An antibody Fv against 7,8-dihydroneopterin aldolase

We began with an antibody Fv sitting across 7,8-dihydroneopterin aldolase from Chloroflexota, its heavy chain mostly on strands and loops, its light chain along a helix.

The target: MYYNIVKKNKVDTIIIEEIELFCIVGVNQWERETPQRILVDLLLETDLSSSIKTDKIANTVNYRDIVKKVSRLVKNSNYKLIESLAGKLADECLGEPLVTGVTVTLKKPGAVRFSKSVGVKIHREK

The starting design: VH: QVQLVQSGAEVKKPGSSVKVSCKVSGGNFRRYAANWVRQAPGQGLEWMGRIILFDGTTNYAQKFQGRVTITADESTSTAYMELSSLRSEDTAVYYCARENLQFEEVIWGQGTMVTVSS VL: DIQMTQSPSSLSASVGDRVTITCQASQDNGKFWNWYQHKPGKAPNLLISDLAGDITGVPSRFSGSGSGTHFTFTISSLQPEDIATYYCQHVGFGYSFTFGQGTKLEIK

Predicted complex (target, then binder):
């Protein structure tokens, strides 16, 4: 347990927070007909040592390109389950050569009474 | 081909307010945002703010924060923009634009001339 | 707020020329960009969407590219009907439209 925590803390990450998008998601009829606001956070695990040393874009993750791909995927989606959408977002991020892992957090703000938001958080590695 | 219908031209005095309306027609009202953009004589386009018609969420350009209020009425399919504390520099054509929240589709109104003079 | 600065503010070119207009954002917030054409007496017309790619009905001579804070718009071969004012637009957190100051394009 102790050693696993230390190893995890050494993983470099790129942080992309609160990508706000609208898409069709959910099982209820009104959800099939009305775009819902969702918020996406991405934590991209990657080795930043080469880009830190060289200051070269070719040696780092193109986070702008990832945000575009994620945005297009979400806007064109109509999944019933938010975890299905989150899984596809994780697959998209892992398609990038320098990304070795990803944590996707996907929230539907105000979707449930007495709750600030409901969502899923998933982690995937190559 | 499709064009949103806006309220008519207005002449206002400095210090007053103006409220421009825009009929947001042609589809499911809840799939859109209504944007307000103005163009002063000889100037470029200037975005003022928007309202997401599904949930009423508004976003305003910092320049207009505190002076602009954007609202909507689903029962009449109408969006409104109110600009307060008018100055001569607020003389402009004011456009509404219907933004599709999912697809890259924007449909514009005909524009409303607002003249602010003493 | 993000400021969008276009260069040049006006441009004169001949039919058939390659025309390039640039736009600089004041901050890199990882956002998308669009390009609009605005002809006198008409509503603004979306030509290039960073997010959507190709837009139906837009001639292939119009293209856009860019990253970070630097964006370009290109007309590969200028046509007489391309006389207009062109605007870059930044699409950011909670905003749909933040326009550059415009570039007025004229034919020599």
């Amino acid at each position: 347990m102790y050693y696993n925590i230390v190893k995890k803390n050494k993983v470099d990450t790129i942080i992309i927070e609160e990508i706000e998008l609208f898409c069709i998601v959910g099982v209820n009829q009104w959800e099939r007909e009305t775009p819902q606001r969702i918020l996406v956070d991405l934590l991209l695990e990657t080795d930043l040592s080469s880009s830190i040393k060289t200051d070269k874009i070719a040696n780092t993750v193109n986070y702008r390109d990832i945000v575009k791909k994620v945005s297009r995927l979400v806007k064109n989606s109509n999944y019933k389950l938010i975890e299905s959408l989150a899984g596809k977002l994780a697959d998209e991020c892992l398609g990038e050569p320098l990304v070795t892992g990803v944590t996707v957090t996907l929230k539907k703000p105000g979707a449930v009474r007495f709750s600030k938001s409901v969502g899923v958080k998933i982690h995937r590695e190559k | 081909q499709v064009q949103l219908v806006q309220s008519g031209a207005e002449v206002k005095k400095p210090g007053s307010s103006v409220k421009v309306s825009c009929k947001v027609s042609g589809g499911n009202f809840r799939r859109y945002a209504a944007n307000w953009v103005r163009q002063a004589p000889g100037q470029g386009l200037e975005w003022m703010g928007r309202i997401i018609l599904f949930d009423g969420t508004t976003n305003y350009a910092q320049k207009f924060q505190g002076r602009v209020t954007i609202t909507a009425d689903e029962s009449t399919s109408t969006a409104y923009m109110e600009l307060s504390s008018l100055r001569s520099e607020d003389t402009a054509v004011y456009y509404c634009a219907r933004e599709n929240l999912q697809f890259e589709e924007v449909i514009w109104g005909q524009g409303t001339m607002v003249t602010v003079s003493s | 707020d993000i400021q969008m600065t276009q260069s040049p503010s006006s441009l004169s070119a001949s039919v058939g020329d390659r025309v390039t207009i640039t736009c600089q954002a004041s901050q890199d917030n990882g956002k998308f960009w669009n390009w609009y054409q605005h002809k006198p007496g008409k509503a603004p017309n979306l030509l290039i969407s960073d997010l959507a790619g190709d837009i139906t009905g837009v001639p292939s001579r119009f293209s856009g590219s860019g990253s970070g804070t630097h964006f370009t718009f290109t007309i590969s071969s200028l046509q007489p009907e391309d006389i207009a004012t062109y605007y870059c637009q930044h699409v950011g957190f909670g905003y749909s439209f933040t326009f550059g100051q415009g570039t007025k394009l004229e034919i020599k």

All structures and binding outcomes here were predicted by a model, not measured. Numbering is sequential along each chain, and residues without a chain label are the target's.

Heavy-chain I52 and L101 rested on F22, while light-chain F32 and L51 covered the helix between V67 and K75. Salt bridges joined heavy-chain D55 and E104 to R37 and K75, and light-chain D28 and D50 to R64 and K68. Each trial mutated the best design so far, the incumbent.

Trial 1 set heavy-chain L101V with light-chain D50S against the incumbent: predicted weaker. The variant could not be placed reliably. Shortening the leucine on F22 or removing the acid beside K68 might each have hurt.

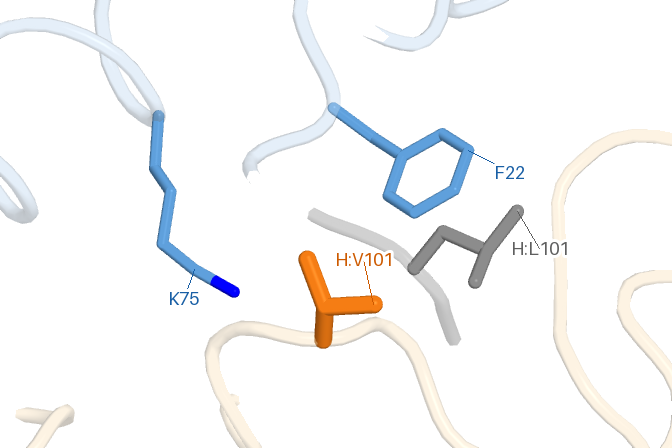
Heavy-chain L101V overlaid on the earlier pose near F22 and K75, with the old side chain gray, the new orange and target residues blue. Only one of the repeated predictions is pictured each time, with dashes for its possible hydrogen bonds; the description keeps to bonds found in a majority of the models.

Trial 2 was light-chain G30I, which was expected to bind more tightly and became the incumbent. Glycine had only grazed R64, whereas isoleucine lay against I16, Y63 and V67, probably burying hydrophobic surface that had gone unused.

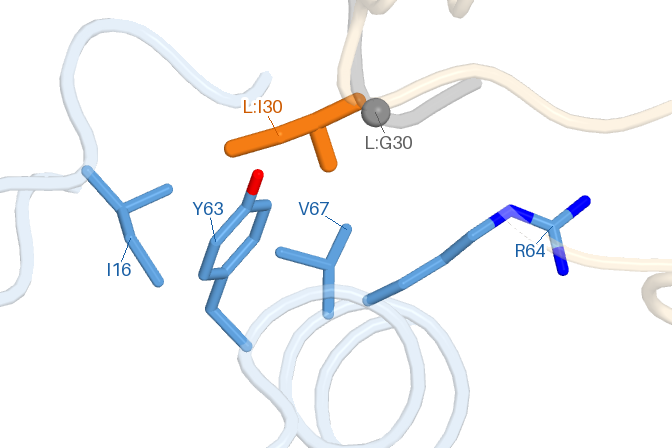
Light-chain G30I with I16, Y63, R64 and V67.

In trial 3, heavy-chain R31Y showed weaker predicted binding than the incumbent. Arginine had hydrogen-bonded to the E33 backbone and leaned on P35. Tyrosine gave no dependable pose; perhaps its rigid ring could not reproduce that reach.

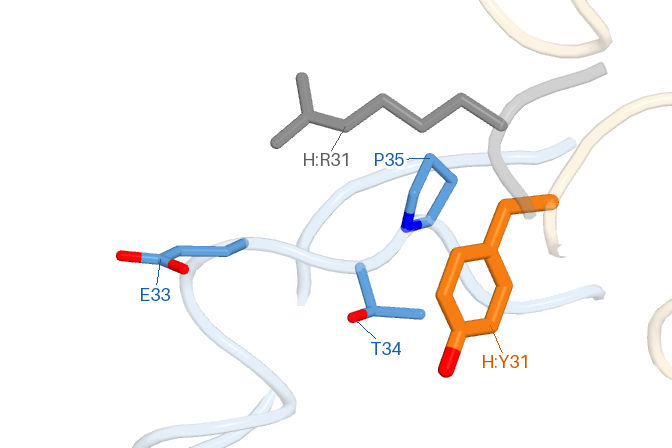
Heavy-chain R31Y with E33, T34 and P35.

Trial 4 combined heavy-chain R50P and L101Y with light-chain D50G, and the modelled interaction lost much of its strength. The pose was uncertain. Charges that had paired with E20 and K68 were removed, and the leucine on F22 became bulkier, so we could not single out a cause.

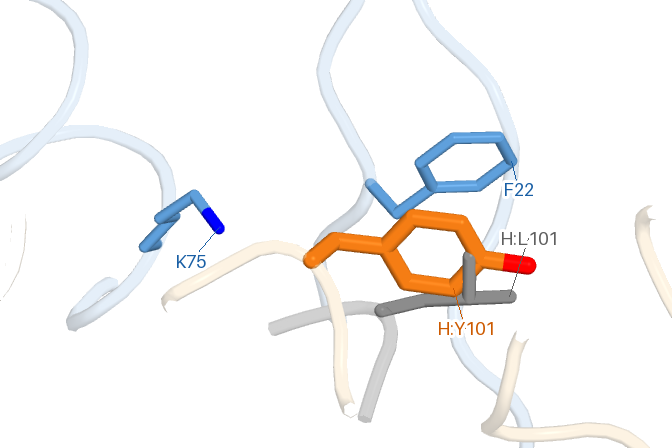
Heavy-chain L101Y overlaid on the earlier pose near F22 and K75.

In trial 5, light-chain D28F produced about equivalent predicted binding, and the incumbent stayed. The aspartate no longer held R64 steadily, and phenylalanine found no lasting partner either, which may explain the tie. Elsewhere, heavy-chain Q102 lost a backbone hydrogen bond to K75.

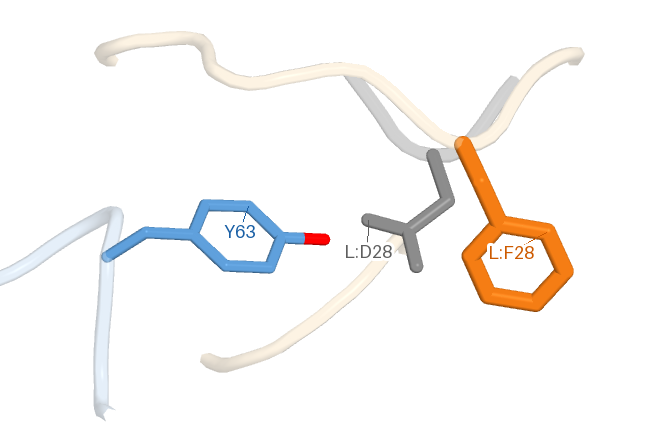
Light-chain D28F with Y63.

Trial 6 put light-chain L51Q against the incumbent: predicted far weaker. Leucine had nestled among K68, S71, R72 and K75, its backbone hydrogen-bonded to R72; glutamine yielded no trustworthy placement. Lysine and arginine have long hydrocarbon stems, so even this charged patch probably favored a nonpolar partner.

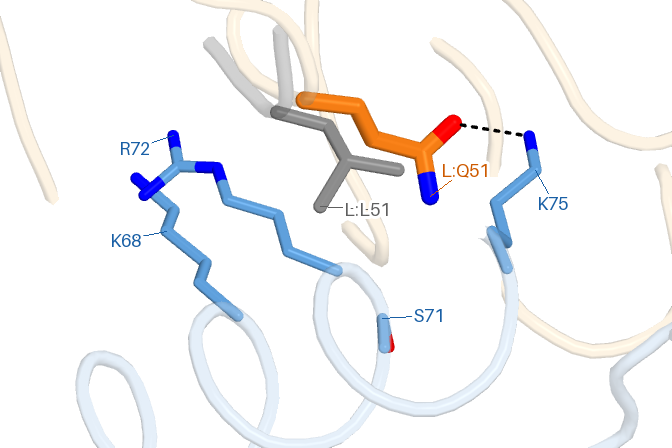
Light-chain L51Q with K68, S71, R72 and K75.

Trial 7, heavy-chain Q102R, was expected to bind far more weakly than the incumbent. Glutamine had touched P35 and hydrogen-bonded with K75. No clear pose emerged, but a longer, positive side chain beside that lysine plausibly brought crowding or repulsion.

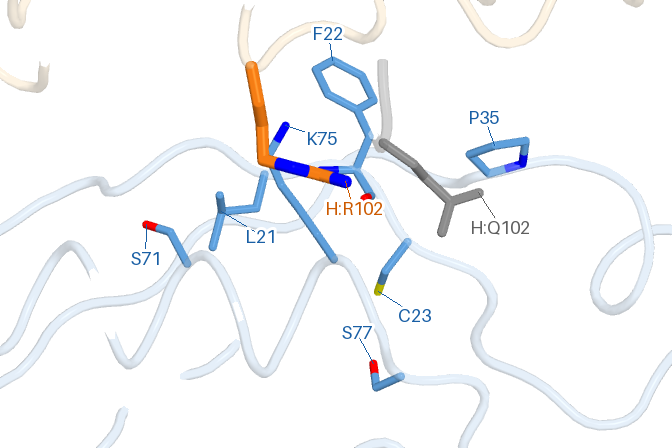
Heavy-chain Q102R overlaid on the earlier pose near C23, P35 and K75.

In trial 8, heavy-chain I52L and L101Q with light-chain Y95L showed far weaker computed binding. The tyrosine had lacked a steady partner, but both heavy-chain residues had pressed on F22. Disturbing that hydrophobic cover was a possible cause, though we had no reliable structure to check.

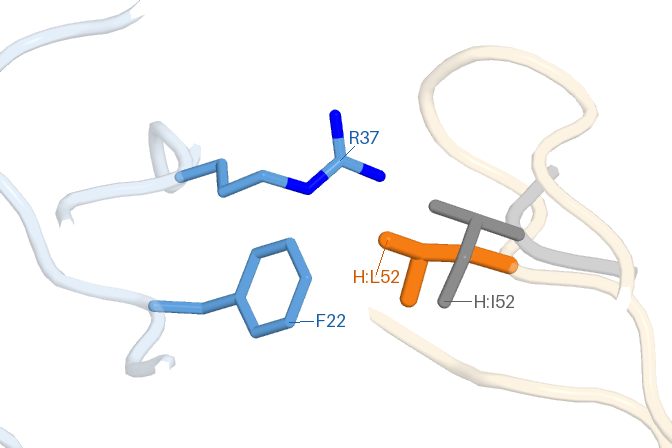
Heavy-chain I52L overlaid on the earlier pose near F22 and R37.

Trial 9 joined heavy-chain T57N to light-chain K31R and L51Y, and the predicted interaction fell far below the incumbent's. Threonine had hydrogen-bonded to R37, lysine had brushed R64, and leucine had fitted against the helix. Tyrosine may have been too large there, but the pose was unresolved and any of these mutations could have contributed.

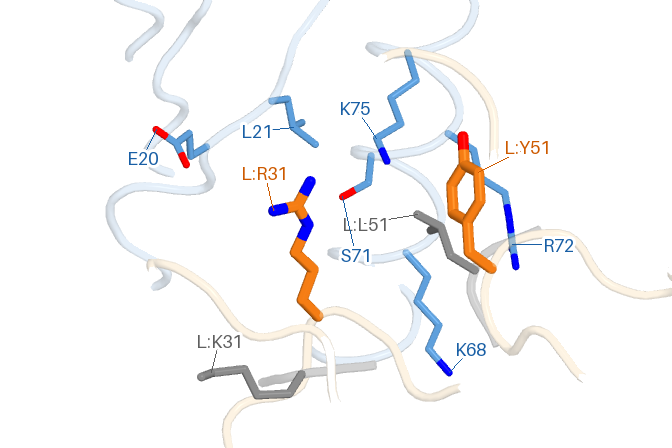
Light-chain L51Y and K31R with E20, K68, S71, R72 and K75.

In trial 10, light-chain K31G produced tighter predicted binding and was kept. A glancing contact with R64 became one with K68, and light-chain F32 came off V67. Those contacts did not explain the gain, although removing a positive charge near a basic helix may have helped.

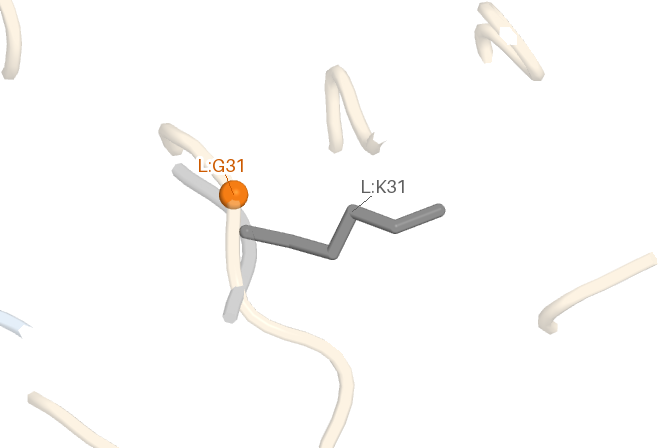
Light-chain K31G, with no target residue close enough to draw.

Trial 11 tested heavy-chain F54G and L101M against the incumbent: predicted far weaker. Both original residues had contacted F22, and the phenylalanine also met Q36. The variant had no convincing pose. Losing the ring could have left a gap, though methionine's share remained unknown.

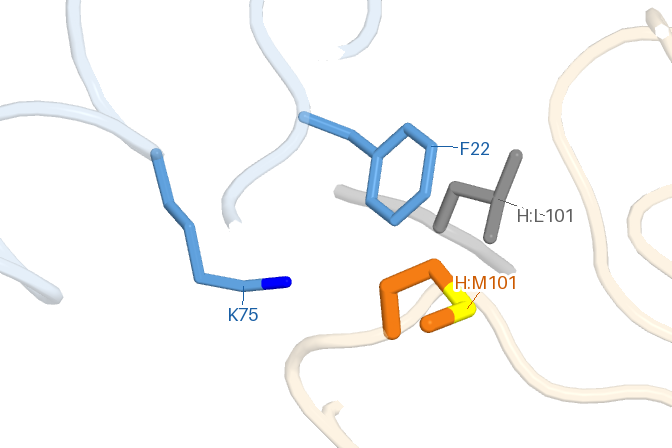
Heavy-chain L101M overlaid on the earlier pose near F22 and K75.

Trial 12, heavy-chain D55Y with light-chain D50N and L51I, was expected to bind much more weakly. Its placement was doubtful. It removed the acids paired with R37 and K68 and reshaped the side chain against S71, R72 and K75, all plausible costs.

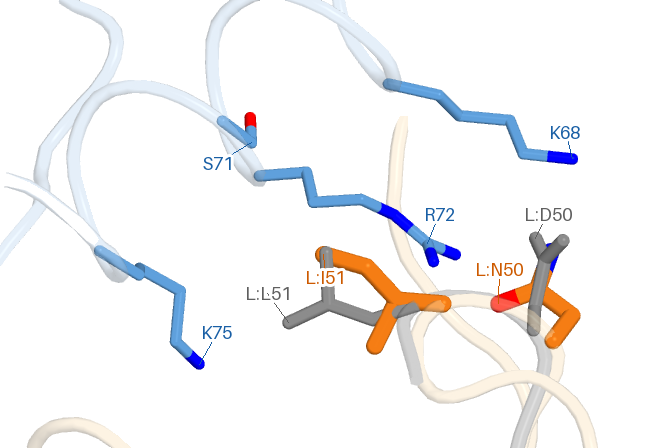
Light-chain L51I and D50N with K68, S71, R72 and K75.

In trial 13, heavy-chain T57E and Q102L showed stronger predicted binding, and both were carried forward. Glutamate replaced a hydrogen bond to R37 with packing and a salt bridge, though it sat near the similarly charged E20. Leucine traded a hydrogen bond to the K75 backbone for contact with C23, I24 and P35, a nonpolar patch that seemed to suit it. Heavy-chain F54 also gained T34 and P35. Neither mutation could be credited alone.

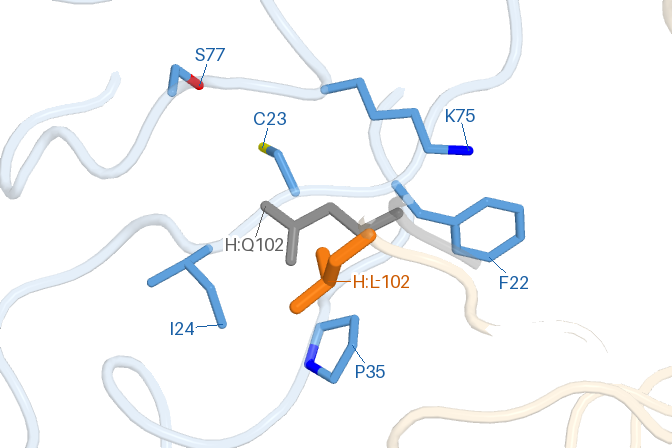
Heavy-chain Q102L with C23, I24, P35 and K75.

Trial 14 brought heavy-chain I52V and E57V with light-chain N29T; the modelled interaction gained strength, making this the incumbent. Heavy-chain V52 still met F22, and heavy-chain V57 stayed against R37, giving up the salt bridge but perhaps relieving repulsion from E20. The backbone of light-chain T29 made a new hydrogen bond to R64, and light-chain Y95 made one to R37. The benefit could have come from either chain.

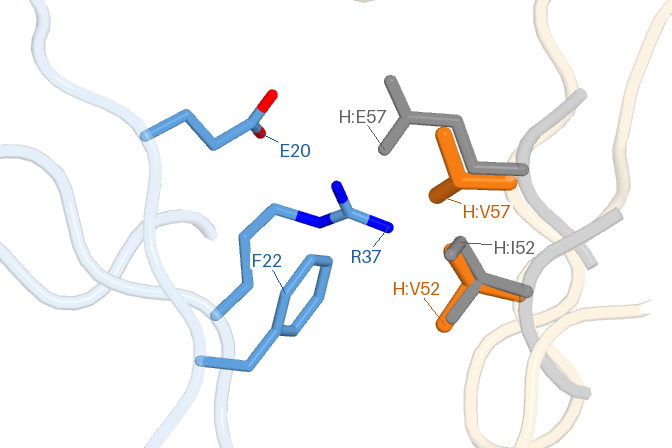
Heavy-chain I52V and E57V with E20, F22 and R37.

In trial 15, light-chain F93Y and S96I produced tighter computed binding, and both were kept. Phenylalanine had lain on I19 and V67; tyrosine, with its added hydroxyl, instead hydrogen-bonded to E18. Light-chain Y95 exchanged its hydrogen bonds to E20 and R37 for one to the E20 backbone. Light-chain position 96 had no stable contact before or after, though an indirect effect remained possible.

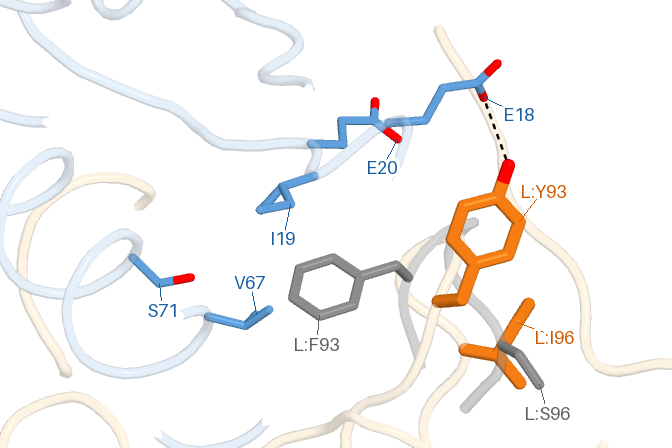
Light-chain F93Y and S96I with E18, I19, E20 and V67.

Trial 16 matched heavy-chain D55Q against the incumbent: predicted weaker. The R37 salt bridge gave way to a hydrogen bond with the P35 backbone. Heavy-chain R30 picked up T34, but heavy-chain F54 lost F22, P35 and Q36, suggesting that the aspartate had also held its neighbor in place.

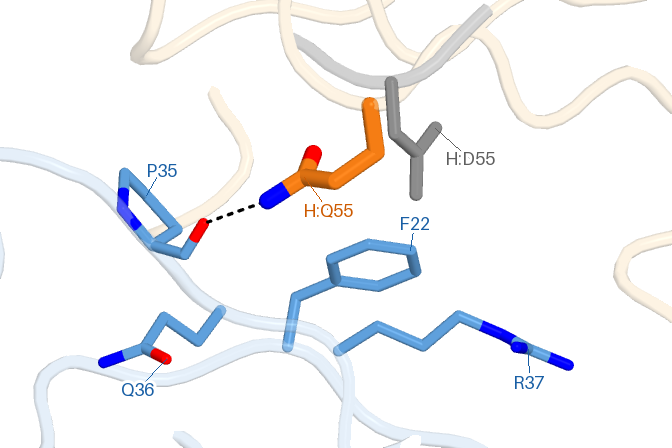
Heavy-chain D55Q with F22, P35, Q36 and R37.

Trial 17, light-chain W33K, was expected to bind about as tightly as the incumbent and was not adopted. Tryptophan had only skimmed K68, and lysine made no persistent contact. Light-chain D50 lost a salt bridge to R72, apparently at little cost.

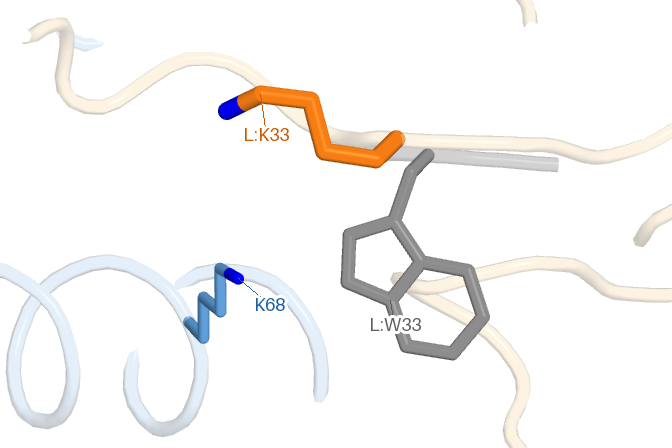
Light-chain W33K with K68.

So the best design came from trial 15, with a confidently modelled interface and far stronger predicted binding than the start. It carried heavy-chain I52V, T57V and Q102L, and light-chain N29T, G30I, K31G, F93Y and S96I.

Its sequence: VH: QVQLVQSGAEVKKPGSSVKVSCKVSGGNFRRYAANWVRQAPGQGLEWMGRIVLFDGVTNYAQKFQGRVTITADESTSTAYMELSSLRSEDTAVYYCARENLLFEEVIWGQGTMVTVSS VL: DIQMTQSPSSLSASVGDRVTITCQASQDTIGFWNWYQHKPGKAPNLLISDLAGDITGVPSRFSGSGSGTHFTFTISSLQPEDIATYYCQHVGYGYIFTFGQGTKLEIK

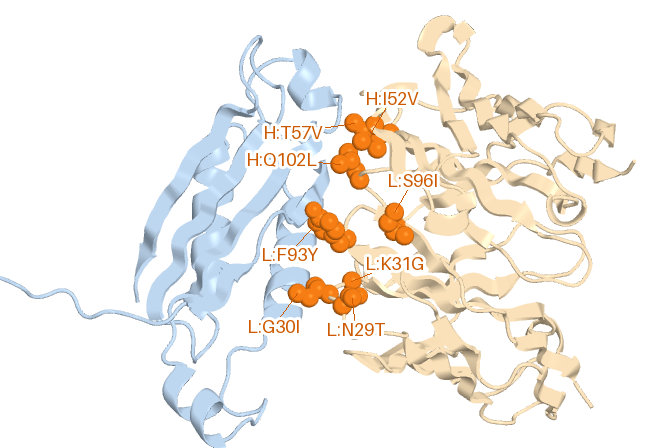
The final complex, target pale blue and binder pale orange, with side chains that differ from the start as orange spheres.

What, then, did this target want? The predictions favored hydrophobic cover from F22 to I24 and on P35, supplied by heavy-chain V52, F54, L101 and L102. Along the helix they favored aliphatic side chains at light-chain I30 and L51, and glycine over lysine at light-chain position 31. Acids faced the basic residues: heavy-chain D55 at R37, heavy-chain E104 at K75, and light-chain D50 at K68 and R72, although only the first was tested alone. Heavy-chain R31 and light-chain Y93 and Y95 added hydrogen bonds to E33, E18 and E20, respectively.

The clearest things to avoid, by these predictions, were glutamine at light-chain position 51 or heavy-chain position 55, arginine at heavy-chain position 102, and tyrosine at heavy-chain position 31. Every variant replacing heavy-chain L101 or light-chain D50 also fared worse, always alongside other mutations, so keeping both was the cautious choice.